Researcher: The site on this target, a Peptidase M15A C-terminal domain-containing protein from Jonquetella, mixes acidic and basic side chains with a tryptophan and a short loop. An antibody Fv has to cover the greasy parts while accommodating charges of both signs.

The target sequence is: MTLVISDGMSKSAALAVSPACPCCGLDLTAPELDAAVKKLWERVGPLRITSGTRCPSHNRAVGGVPRSRHLRGRAVDVAADSGLLRAICRAAEECGFNQILPYQEKGYVHLGV

The starting Fv is: VH: QVQLQESGPGLVAPSQSLSITCTVSGFSLTSSVVNWVRQPPGKGLEWLGMIFGLGNTAYNSALKSRLSISKDNSKSQVFLKMNSLHTDDTARYYCARVENWTMGYWGQGTTLTVSS VL: DIVLTQSPASLSASVGETVTITCRASGNIGTRLAWYQQKQGKSPQLLVYYTFLLEDGVPSRFSGSGSGTQYSLKINSLQPEDFGSYYCQHASGSTTTFGGGTKLEIK

Structure prediction before any mutation:
């Protein structure tokens, strides 16, 4: 099952904006992640969030590391073209993200809190 | 204190263009979202579009070909332009600050009448 | 795009009654549903956001509920100041849409 998540983000508490795990629906989105994503949206506009919470089996299936912040609802992957990707990375520093891992050639950035 | 105030021409002829200015205070346009919303007399609210901190925009798809939203961060102003006006564009036009995906702060609105 | 259908379009009620206004979404919108009150000649005012959270200063007789595609605003023990129009709103992050409105009138 493949979820394409655009702006219809949300899960867990009323404030969640990050997608649940696509294979089982697990959603552990932390309040800090939710707040950071909202601030990022206010600065840069619509976000194409391709990954949020991952269960252990899904994390392995997509090649995630064993201690990925996705496993605890503390990370999102955001897809963007190269120009927008640079803007996202810059804005993310001001939004409360402390883990910013751009994958320029793959067209996304991993953002963690 | 967050405030928004709209100003516009009041009366405009059909086929001409509208320009409305939203002047804001109490928050920065570089990190905030502003919506434009209109309300025809006796009718409901219609979202027109919004502008983000970076200056990129999103529009109501039905009106997109006629709308332009821009801003001047240094003047704390947001601009709404609409071309090819019809009498159906007669409405009260509001700007509002977005917070938590909703609009807690609205201007008082400015009325535009499109008439021959 | 998401379409919000409010019902009823108009409603008459007496002070002290309890009323419920509904908003149906054309697709699943999660928790990002808000309610606004607009009194005659005034700007809209936010009442409820995230489906059930009250904006500061909103009386506890207002409550929101719903999930998926069905949402409600309930007003317990109507007061004279509650008469006016009510709108639901959803924001997808790239678009915003309003319901058609419900006019609440004194009986």
């Amino acid at each position: 099952m493949t979820l394409v998540i655009s702006d219809g983000m949300s899960k867990s508490a009323a404030l969640a904006v990050s997608p649940a795990c696509p294979c089982c629906g697990l959603d552990l989105t932390a309040p800090e992640l939710d707040a950071a994503v909202k601030k990022l949206w206010e600065r840069v506009g619509p976000l194409r969030i391709t990954s949020g919470t991952r269960c252990p089996s899904h994390n392995r299936a997509v090649g995630g590391v064993p201690r990925s912040r996705h496993l605890r609802g503390r990370a999102v992957d955001v897809a963007a073209d190269s120009g927008l990707l640079r803007a996202i990375c810059r804005a993310a520093e001001e939004c409360g993200f402390n883990q910013i891992l751009p994958y320029q050639e793959k067209g996304y950035v991993h953002l963690g809190v | 204190q967050v405030q928004l105030q709209e100003s516009g021409p009041g009366l405009v002829a059909p086929s001409q263009s509208l320009s409305i200015t939203c002047t804001v205070s109490g928050f920065s346009l570089t990190s905030s979202v502003v919506n434009w919303v209109r309300q025809p007399p006796g009718k409901g609210l219609e979202w027109l579009g919004m502008i983000f901190g970076l200056g990129n925009t999103a529009y109501n798809s039905a009106l997109k070909s006629r709308l332009s939203i821009s801003k001047d961060n240094s003047k704390s102003q947001v601009f709404l332009k609409m071309n090819s006006l019809h009498t159906d564009d007669t409405a009260r036009y509001y700007c509002a600050r977005v917070e938590n995906w909703t609009m807690g702060y609205w201007g008082q609105g400015t009325t535009l009448t499109v008439s021959s | 795009d998401i379409v919000l259908t409010q019902s009823p379009a108009s409603l008459s009620a007496s002070v002290g009654e309890t009323v419920t206004i509904t908003c149906r979404a054309s697709g699943n919108i999660g928790t990002r549903l808000a309610w606004y009150q607009q009194k005659q000649g005034k700007s809209p005012q936010l009442l409820v956001y995230y489906t059930f959270l009250l904006e500061d200063g909103v009386p506890s007789r207002f409550s929101g509920s719903g999930s998926g595609t069905q949402y409600s605003l309930k007003i317990n023990s109507l007061q004279p100041e509650d008469f006016g129009s009510y709108y639901c709103q959803h924001a997808s992050g790239s678009t915003t849409t309003f319901g058609g409105g419900t006019k609440l009138e004194i009986k």

What holds them together?

Modeller: All structures and binding effects here are model predictions, and experiments might show otherwise. Numbering runs sequentially along each chain, without an antibody scheme. Heavy-chain Val33, Met50, Phe52, Val98 and Trp101 surround target Trp41. Heavy-chain Gly53, Leu54 and Asn56 hydrogen-bond to the target backbone from Glu42 to Val44, while light-chain Tyr50 reaches target Lys38. Each variant is compared with the baseline, the best design so far.

Researcher: Does heavy-chain S32N and F52H with light-chain R32A gain or lose affinity?

Modeller: It loses a great deal of predicted affinity, and no reliable pose emerges. Heavy-chain Phe52 normally lies against target Trp41, Gly45 and Pro46, a surface that may suit the more polar histidine poorly. The other two positions contribute little contact, but their effects cannot be separated.

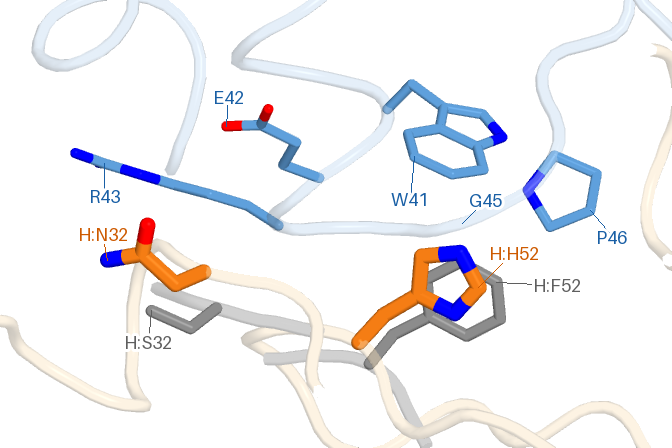
Heavy-chain F52H and S32N near target Trp41 and Pro46, with old side chains gray, new ones orange and target residues blue. In every panel, a dashed line is a polar contact in that particular model; the text counts only contacts that most of the models share.

Researcher: Is heavy-chain L54G with light-chain S92G and S94N a gain or a loss?

Modeller: Seemingly a large predicted loss, with the pose uncertain. Glycine removes the heavy-chain leucine that rests on target Val44, and asparagine replaces the light-chain serine touching target Pro46. Either could matter.

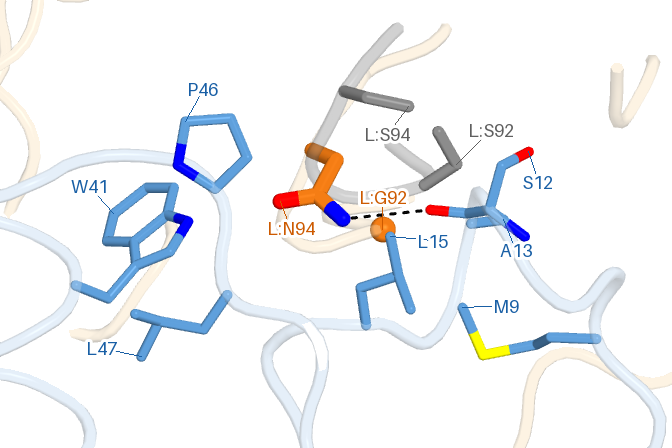
Light-chain S94N and S92G near target Trp41 and Pro46.

Researcher: Is light-chain R32E bad news for binding?

Modeller: No, the prediction is good news. The arginine has no stable contact, whereas glutamate forms a salt bridge with target Lys38, which apparently outweighs its closeness to the negative target Asp34. The pose shifts: heavy-chain Asn100 gains a backbone hydrogen bond with target Glu42, light-chain Tyr50 bonds to target Asp34, and light-chain Ser94 slips from target Pro46. This becomes the baseline.

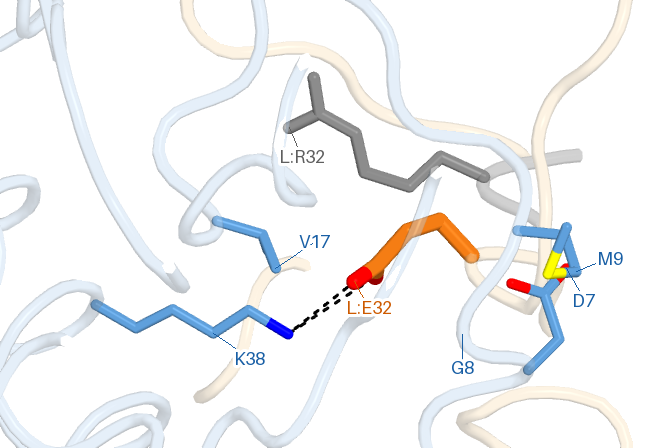
Light-chain R32E near target Lys38.

Researcher: Would the Fv bind better or worse after heavy-chain G53N and L54W with light-chain G30Y?

Modeller: Much worse, the prediction suggests, and it cannot be placed with confidence. The original heavy-chain pair bonds backbone to backbone with target Glu42 and Arg43. Larger side chains may crowd that close approach, though the light-chain substitution is not excluded.

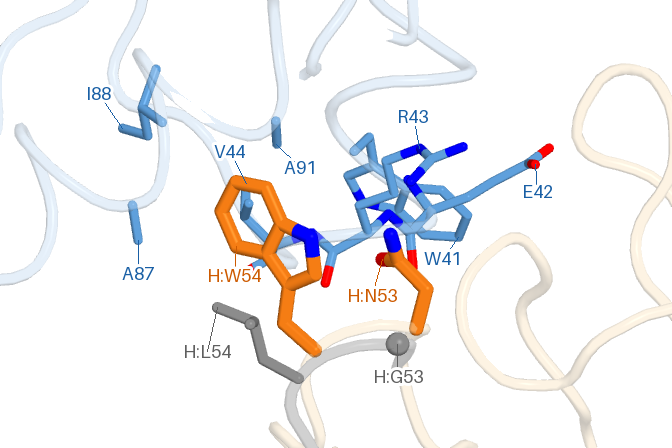
Heavy-chain L54W and G53N laid onto the baseline pose, near target Glu42, Arg43 and Val44.

Researcher: Does heavy-chain L54S alone gain or lose affinity?

Modeller: It loses predicted affinity heavily. Serine keeps the backbone bond to target Arg43, still touches target Val44 and even bonds to its backbone. However, the pose moves and heavy-chain Gly53 loses its bond to target Arg43. I infer that leucine's nonpolar bulk seats this loop better than an extra hydrogen bond does.

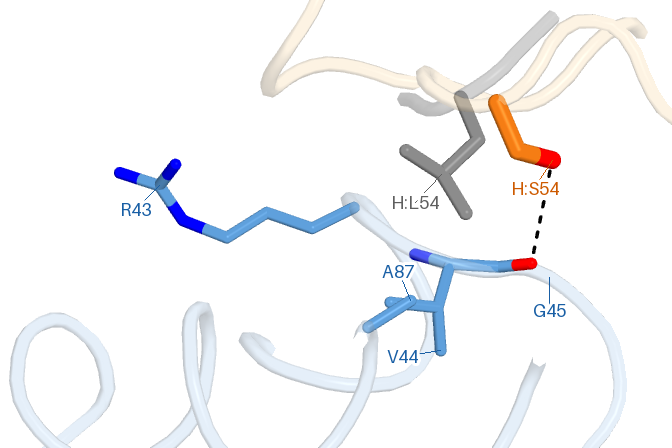
Heavy-chain L54S near target Arg43 and Val44.

Researcher: Is heavy-chain F52M and N56R with light-chain Y49Q a gain or a loss?

Modeller: A large loss in modelled binding, without a dependable pose. The heavy chain gives up both the flat ring against target Trp41 and the short amide that bonds to the backbone of target Val44. Long, flexible replacements may fit neither role. Light-chain Tyr49 is a framework residue with no lasting target contact.

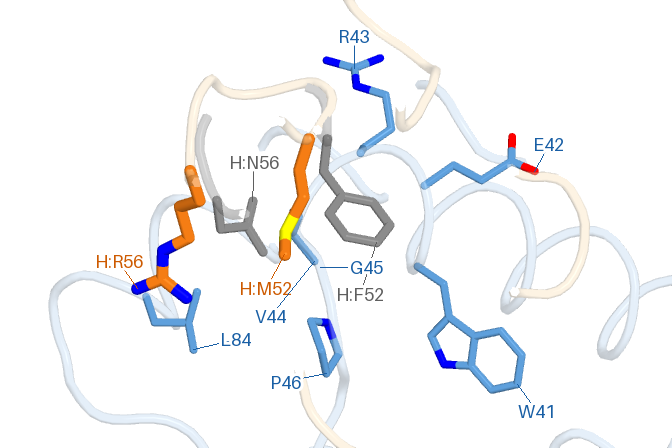
Heavy-chain F52M and N56R near target Trp41, Val44 and Pro46.

Researcher: Are light-chain Y50I and G93D bad news?

Modeller: Neither good nor bad, as predicted, so the baseline stays. Isoleucine forfeits tyrosine's hydrogen bonds to target Asp34 and Lys38. In a shifted pose, aspartate keeps glycine's backbone bond to target Trp41 and adds packing against that residue and target Pro46. The effects may cancel, or both may be small.

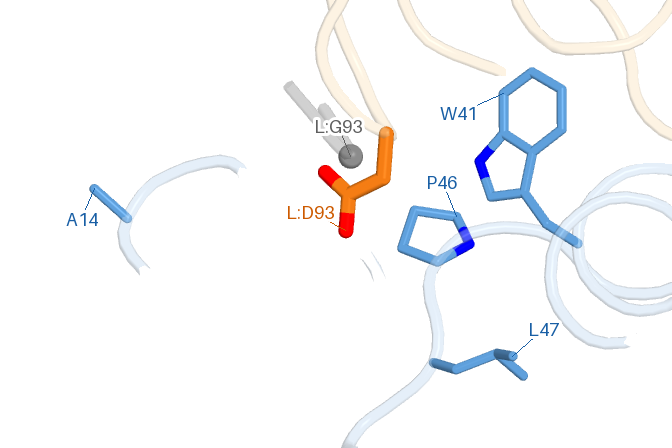
Light-chain G93D near target Trp41 and Pro46.

Researcher: Would binding be better or worse after heavy-chain S31K with light-chain S92N and S94L?

Modeller: Better, by prediction, and all three carry forward. The pose adjusts, and light-chain Leu94 packs against target Pro46, which serine only grazes; a nonpolar side chain plausibly suits that ring. Heavy-chain Lys31 keeps serine's packing on target Arg43 despite their like charges, while light-chain Asn92 loses a faint contact with target Trp41. No single substitution can take the credit.

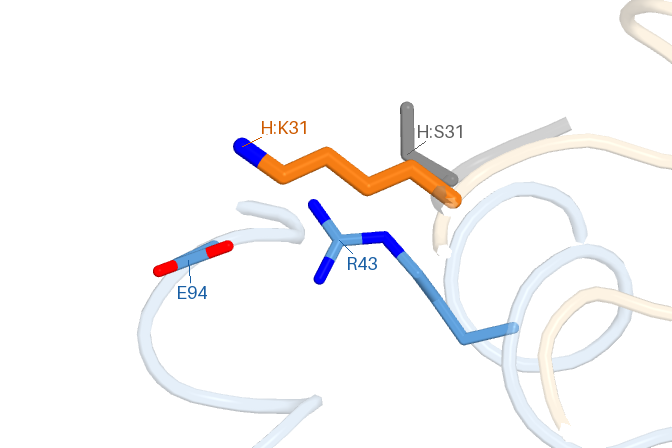
Heavy-chain S31K near target Arg43 and Glu94.

Researcher: Does heavy-chain L54R and V98M with light-chain Y50F gain or lose affinity?

Modeller: It loses predicted affinity. Arginine preserves leucine's contacts with target Arg43 and Val44, perhaps through its long aliphatic stem. Methionine abandons valine's packing on target Trp41 and only brushes target Glu42, which heavy-chain Phe52 now meets in a shifted pose. The light-chain ring is marginal before and after, so lost cover on the tryptophan is one possible cause.

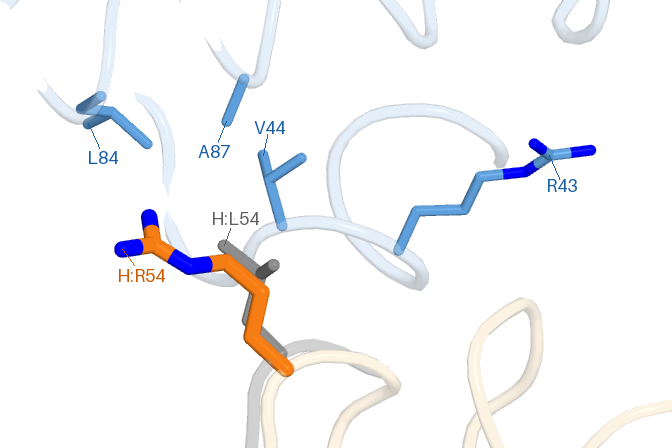
Heavy-chain L54R near target Arg43 and Val44.

Researcher: Is heavy-chain L54T with light-chain Y50F and F52L a gain or a loss?

Modeller: Seemingly a steep predicted loss. Threonine still touches target Val44 but lacks the backbone bond to target Arg43. As the pose moves, heavy-chain Asn56 and Asn100 lose hydrogen bonds and light-chain Leu94 leaves target Pro46. Light-chain Phe50 settles against target Asp34, while light-chain Leu52 misses the target Val4 that phenylalanine reaches. The damage is widespread and hard to assign.

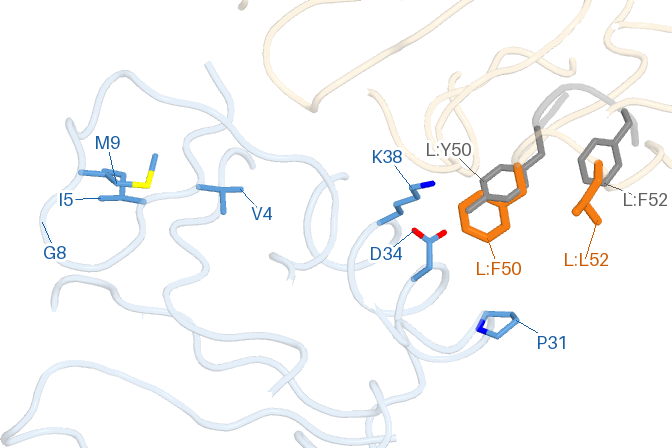
Light-chain Y50F and F52L near target Val4, Asp34 and Lys38.

Researcher: Is heavy-chain G53S with light-chain F52G bad news?

Modeller: Yes, predicted binding weakens. Serine bonds to the backbone of target Glu42 and leans on target Arg43, but glycine's backbone pairing disappears, along with the bonds from heavy-chain Leu54 and Asn56. Even a small side chain may displace this loop. The shifted light chain also loses target Val4, while its Asn92 picks up target Leu15.

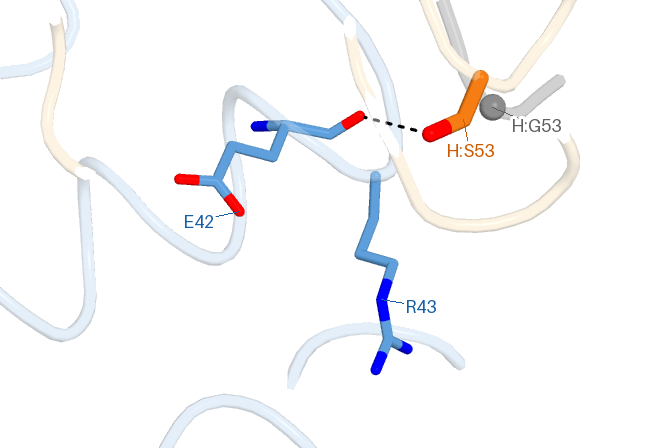
Heavy-chain G53S near target Glu42 and Arg43.

Researcher: Would binding be better or worse after heavy-chain L54G with light-chain T31R and Y50F?

Modeller: Far worse, according to the prediction. Glycine retains the backbone bond to target Arg43 but leaves target Val44 without leucine's packing, consistent with a need for bulk there. Both light-chain positions lose their faint contacts. The shift also takes light-chain Glu32 away from target Asp34, but any eased repulsion is apparently insufficient.

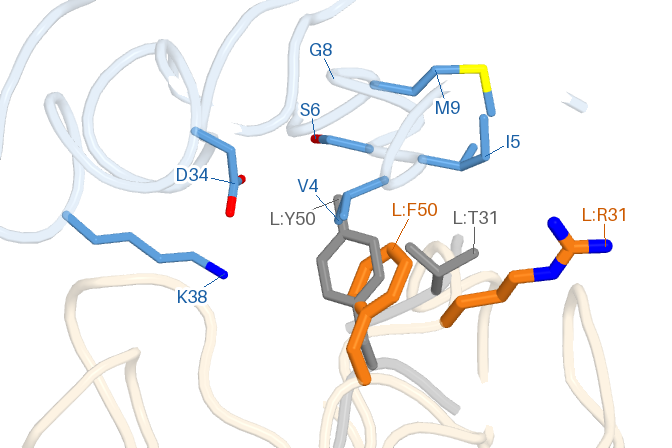
Light-chain Y50F and T31R near target Ser6, Asp34 and Lys38.

Researcher: Does light-chain I29V with Y50Q gain or lose affinity?

Modeller: It gains predicted affinity and becomes the baseline. Tyrosine by now only skims target Ile5, Asp34 and Lys38, whereas glutamine hydrogen-bonds to target Asp34. A neutral amide can engage that acid without adding negative charge beside it. Neither isoleucine nor valine holds a target contact, although an indirect effect remains possible.

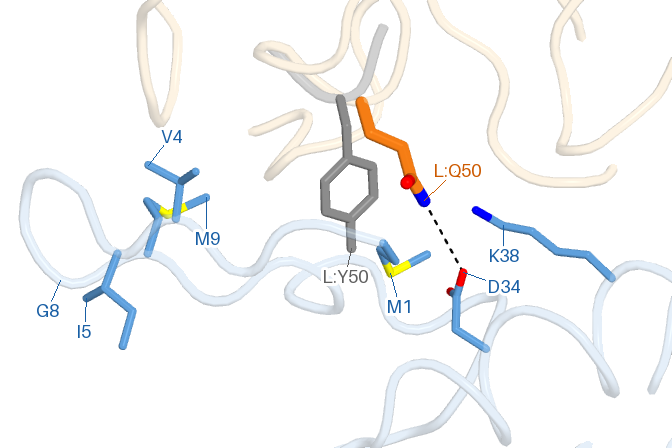
Light-chain Y50Q near target Asp34 and Lys38.

Researcher: Is heavy-chain V33A with light-chain T95S a gain or a loss?

Modeller: Seemingly a wash in predicted binding, and the baseline stands. Alanine keeps valine's contact with target Glu42 but loses target Trp41. Heavy-chain Phe52 gains packing on target Glu42, which may compensate. The light-chain position stays off the interface.

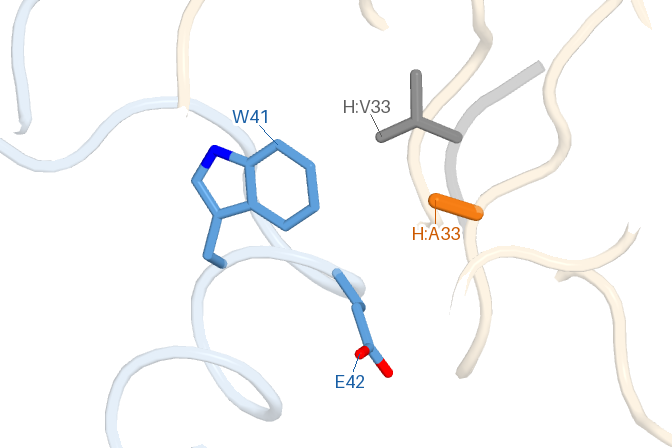
Heavy-chain V33A near target Trp41 and Glu42.

Researcher: Is heavy-chain K31Y and G53Y with light-chain F52G bad news?

Modeller: Yes, very bad for predicted binding, and no convincing pose results. In the current baseline, heavy-chain Lys31 forms a salt bridge with target Glu94, which tyrosine cannot make. The other tyrosine adds a ring where glycine lies close to the target backbone, so crowding is also plausible. Light-chain Phe52 has no firm contact to lose at this stage.

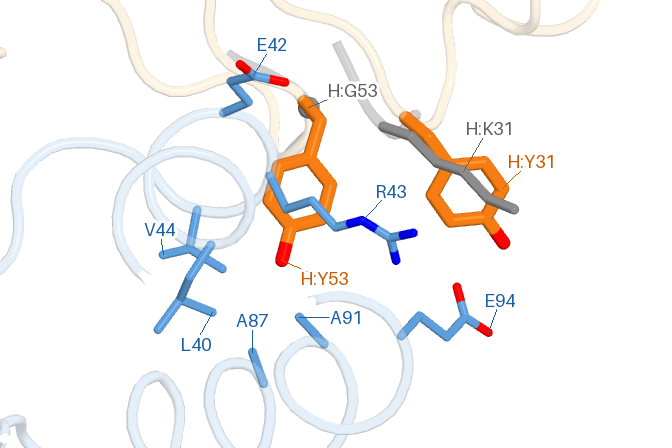
Heavy-chain G53Y and K31Y laid onto the baseline pose, near target Glu42, Arg43 and Glu94.

Researcher: Would binding be better or worse after heavy-chain G53N with light-chain G93L?

Modeller: Much worse, apparently, with the predicted pose unresolved. Both glycines make backbone hydrogen bonds, the heavy-chain one to target Glu42 and Arg43 and the light-chain one to target Trp41. The light-chain position accommodates aspartate in an earlier variant, so I suspect the heavy-chain substitution more, though leucine may also fit poorly.

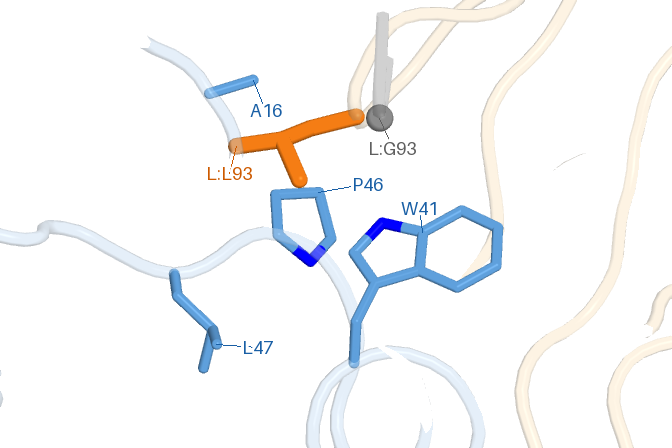
Light-chain G93L laid onto the baseline pose, near target Trp41 and Pro46.

Researcher: Does heavy-chain W101Q with light-chain T31N and F52Y gain or lose affinity?

Modeller: Neither; predicted affinity is about unchanged, and the baseline remains. Glutamine only grazes target Lys38 and Trp41, where tryptophan packs, and light-chain Gln50 loses its bond to target Asp34. Neither substituted light-chain position engages the target. The contacts do not explain why this costs so little.

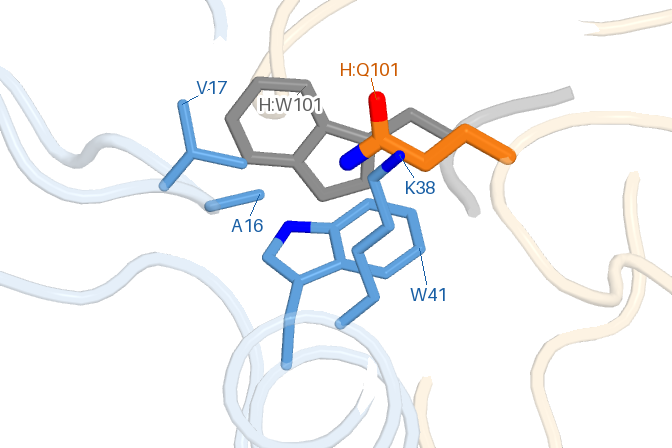
Heavy-chain W101Q near target Lys38 and Trp41.

Researcher: Which design is best overall?

Modeller: The one carrying heavy-chain S31K and light-chain I29V, R32E, Y50Q, S92N and S94L. Its predicted binding is far better than the starting design's, and its interface is modelled with confidence.

Its sequence is: VH: QVQLQESGPGLVAPSQSLSITCTVSGFSLTKSVVNWVRQPPGKGLEWLGMIFGLGNTAYNSALKSRLSISKDNSKSQVFLKMNSLHTDDTARYYCARVENWTMGYWGQGTTLTVSS VL: DIVLTQSPASLSASVGETVTITCRASGNVGTELAWYQQKQGKSPQLLVYQTFLLEDGVPSRFSGSGSGTQYSLKINSLQPEDFGSYYCQHANGLTTTFGGGTKLEIK

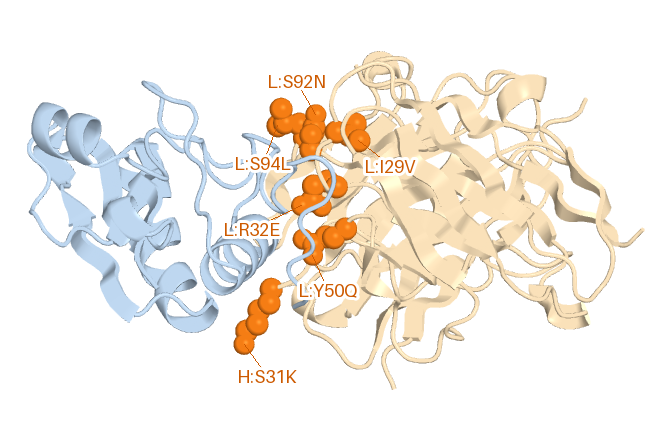
The final complex, with the target pale blue, the Fv pale orange and side chains that differ from the start as orange spheres.

Researcher: What does this target want from a binder?

Modeller: The predictions favor nonpolar cover on target Trp41, with heavy-chain Phe52, Met50 and Val98 retained, and close backbone pairing along target Glu42 to Val44. That pairing appears to need glycine at heavy-chain 53, leucine at 54 and the amide of Asn56. Heavy-chain Val33 and Trp101 seem more negotiable.

Around this core, they favor an acid at light-chain 32 for target Lys38, the only gain traced to a single substitution. With less certainty, they favor an amide at light-chain 50 for target Asp34, leucine at light-chain 94 for target Pro46, and lysine at heavy-chain 31 for target Glu94.

They argue against shrinking heavy-chain Leu54, even for an added hydrogen bond. Every variant that replaces heavy-chain Phe52 or gives heavy-chain 53 a side chain also fares worse, though always alongside other substitutions.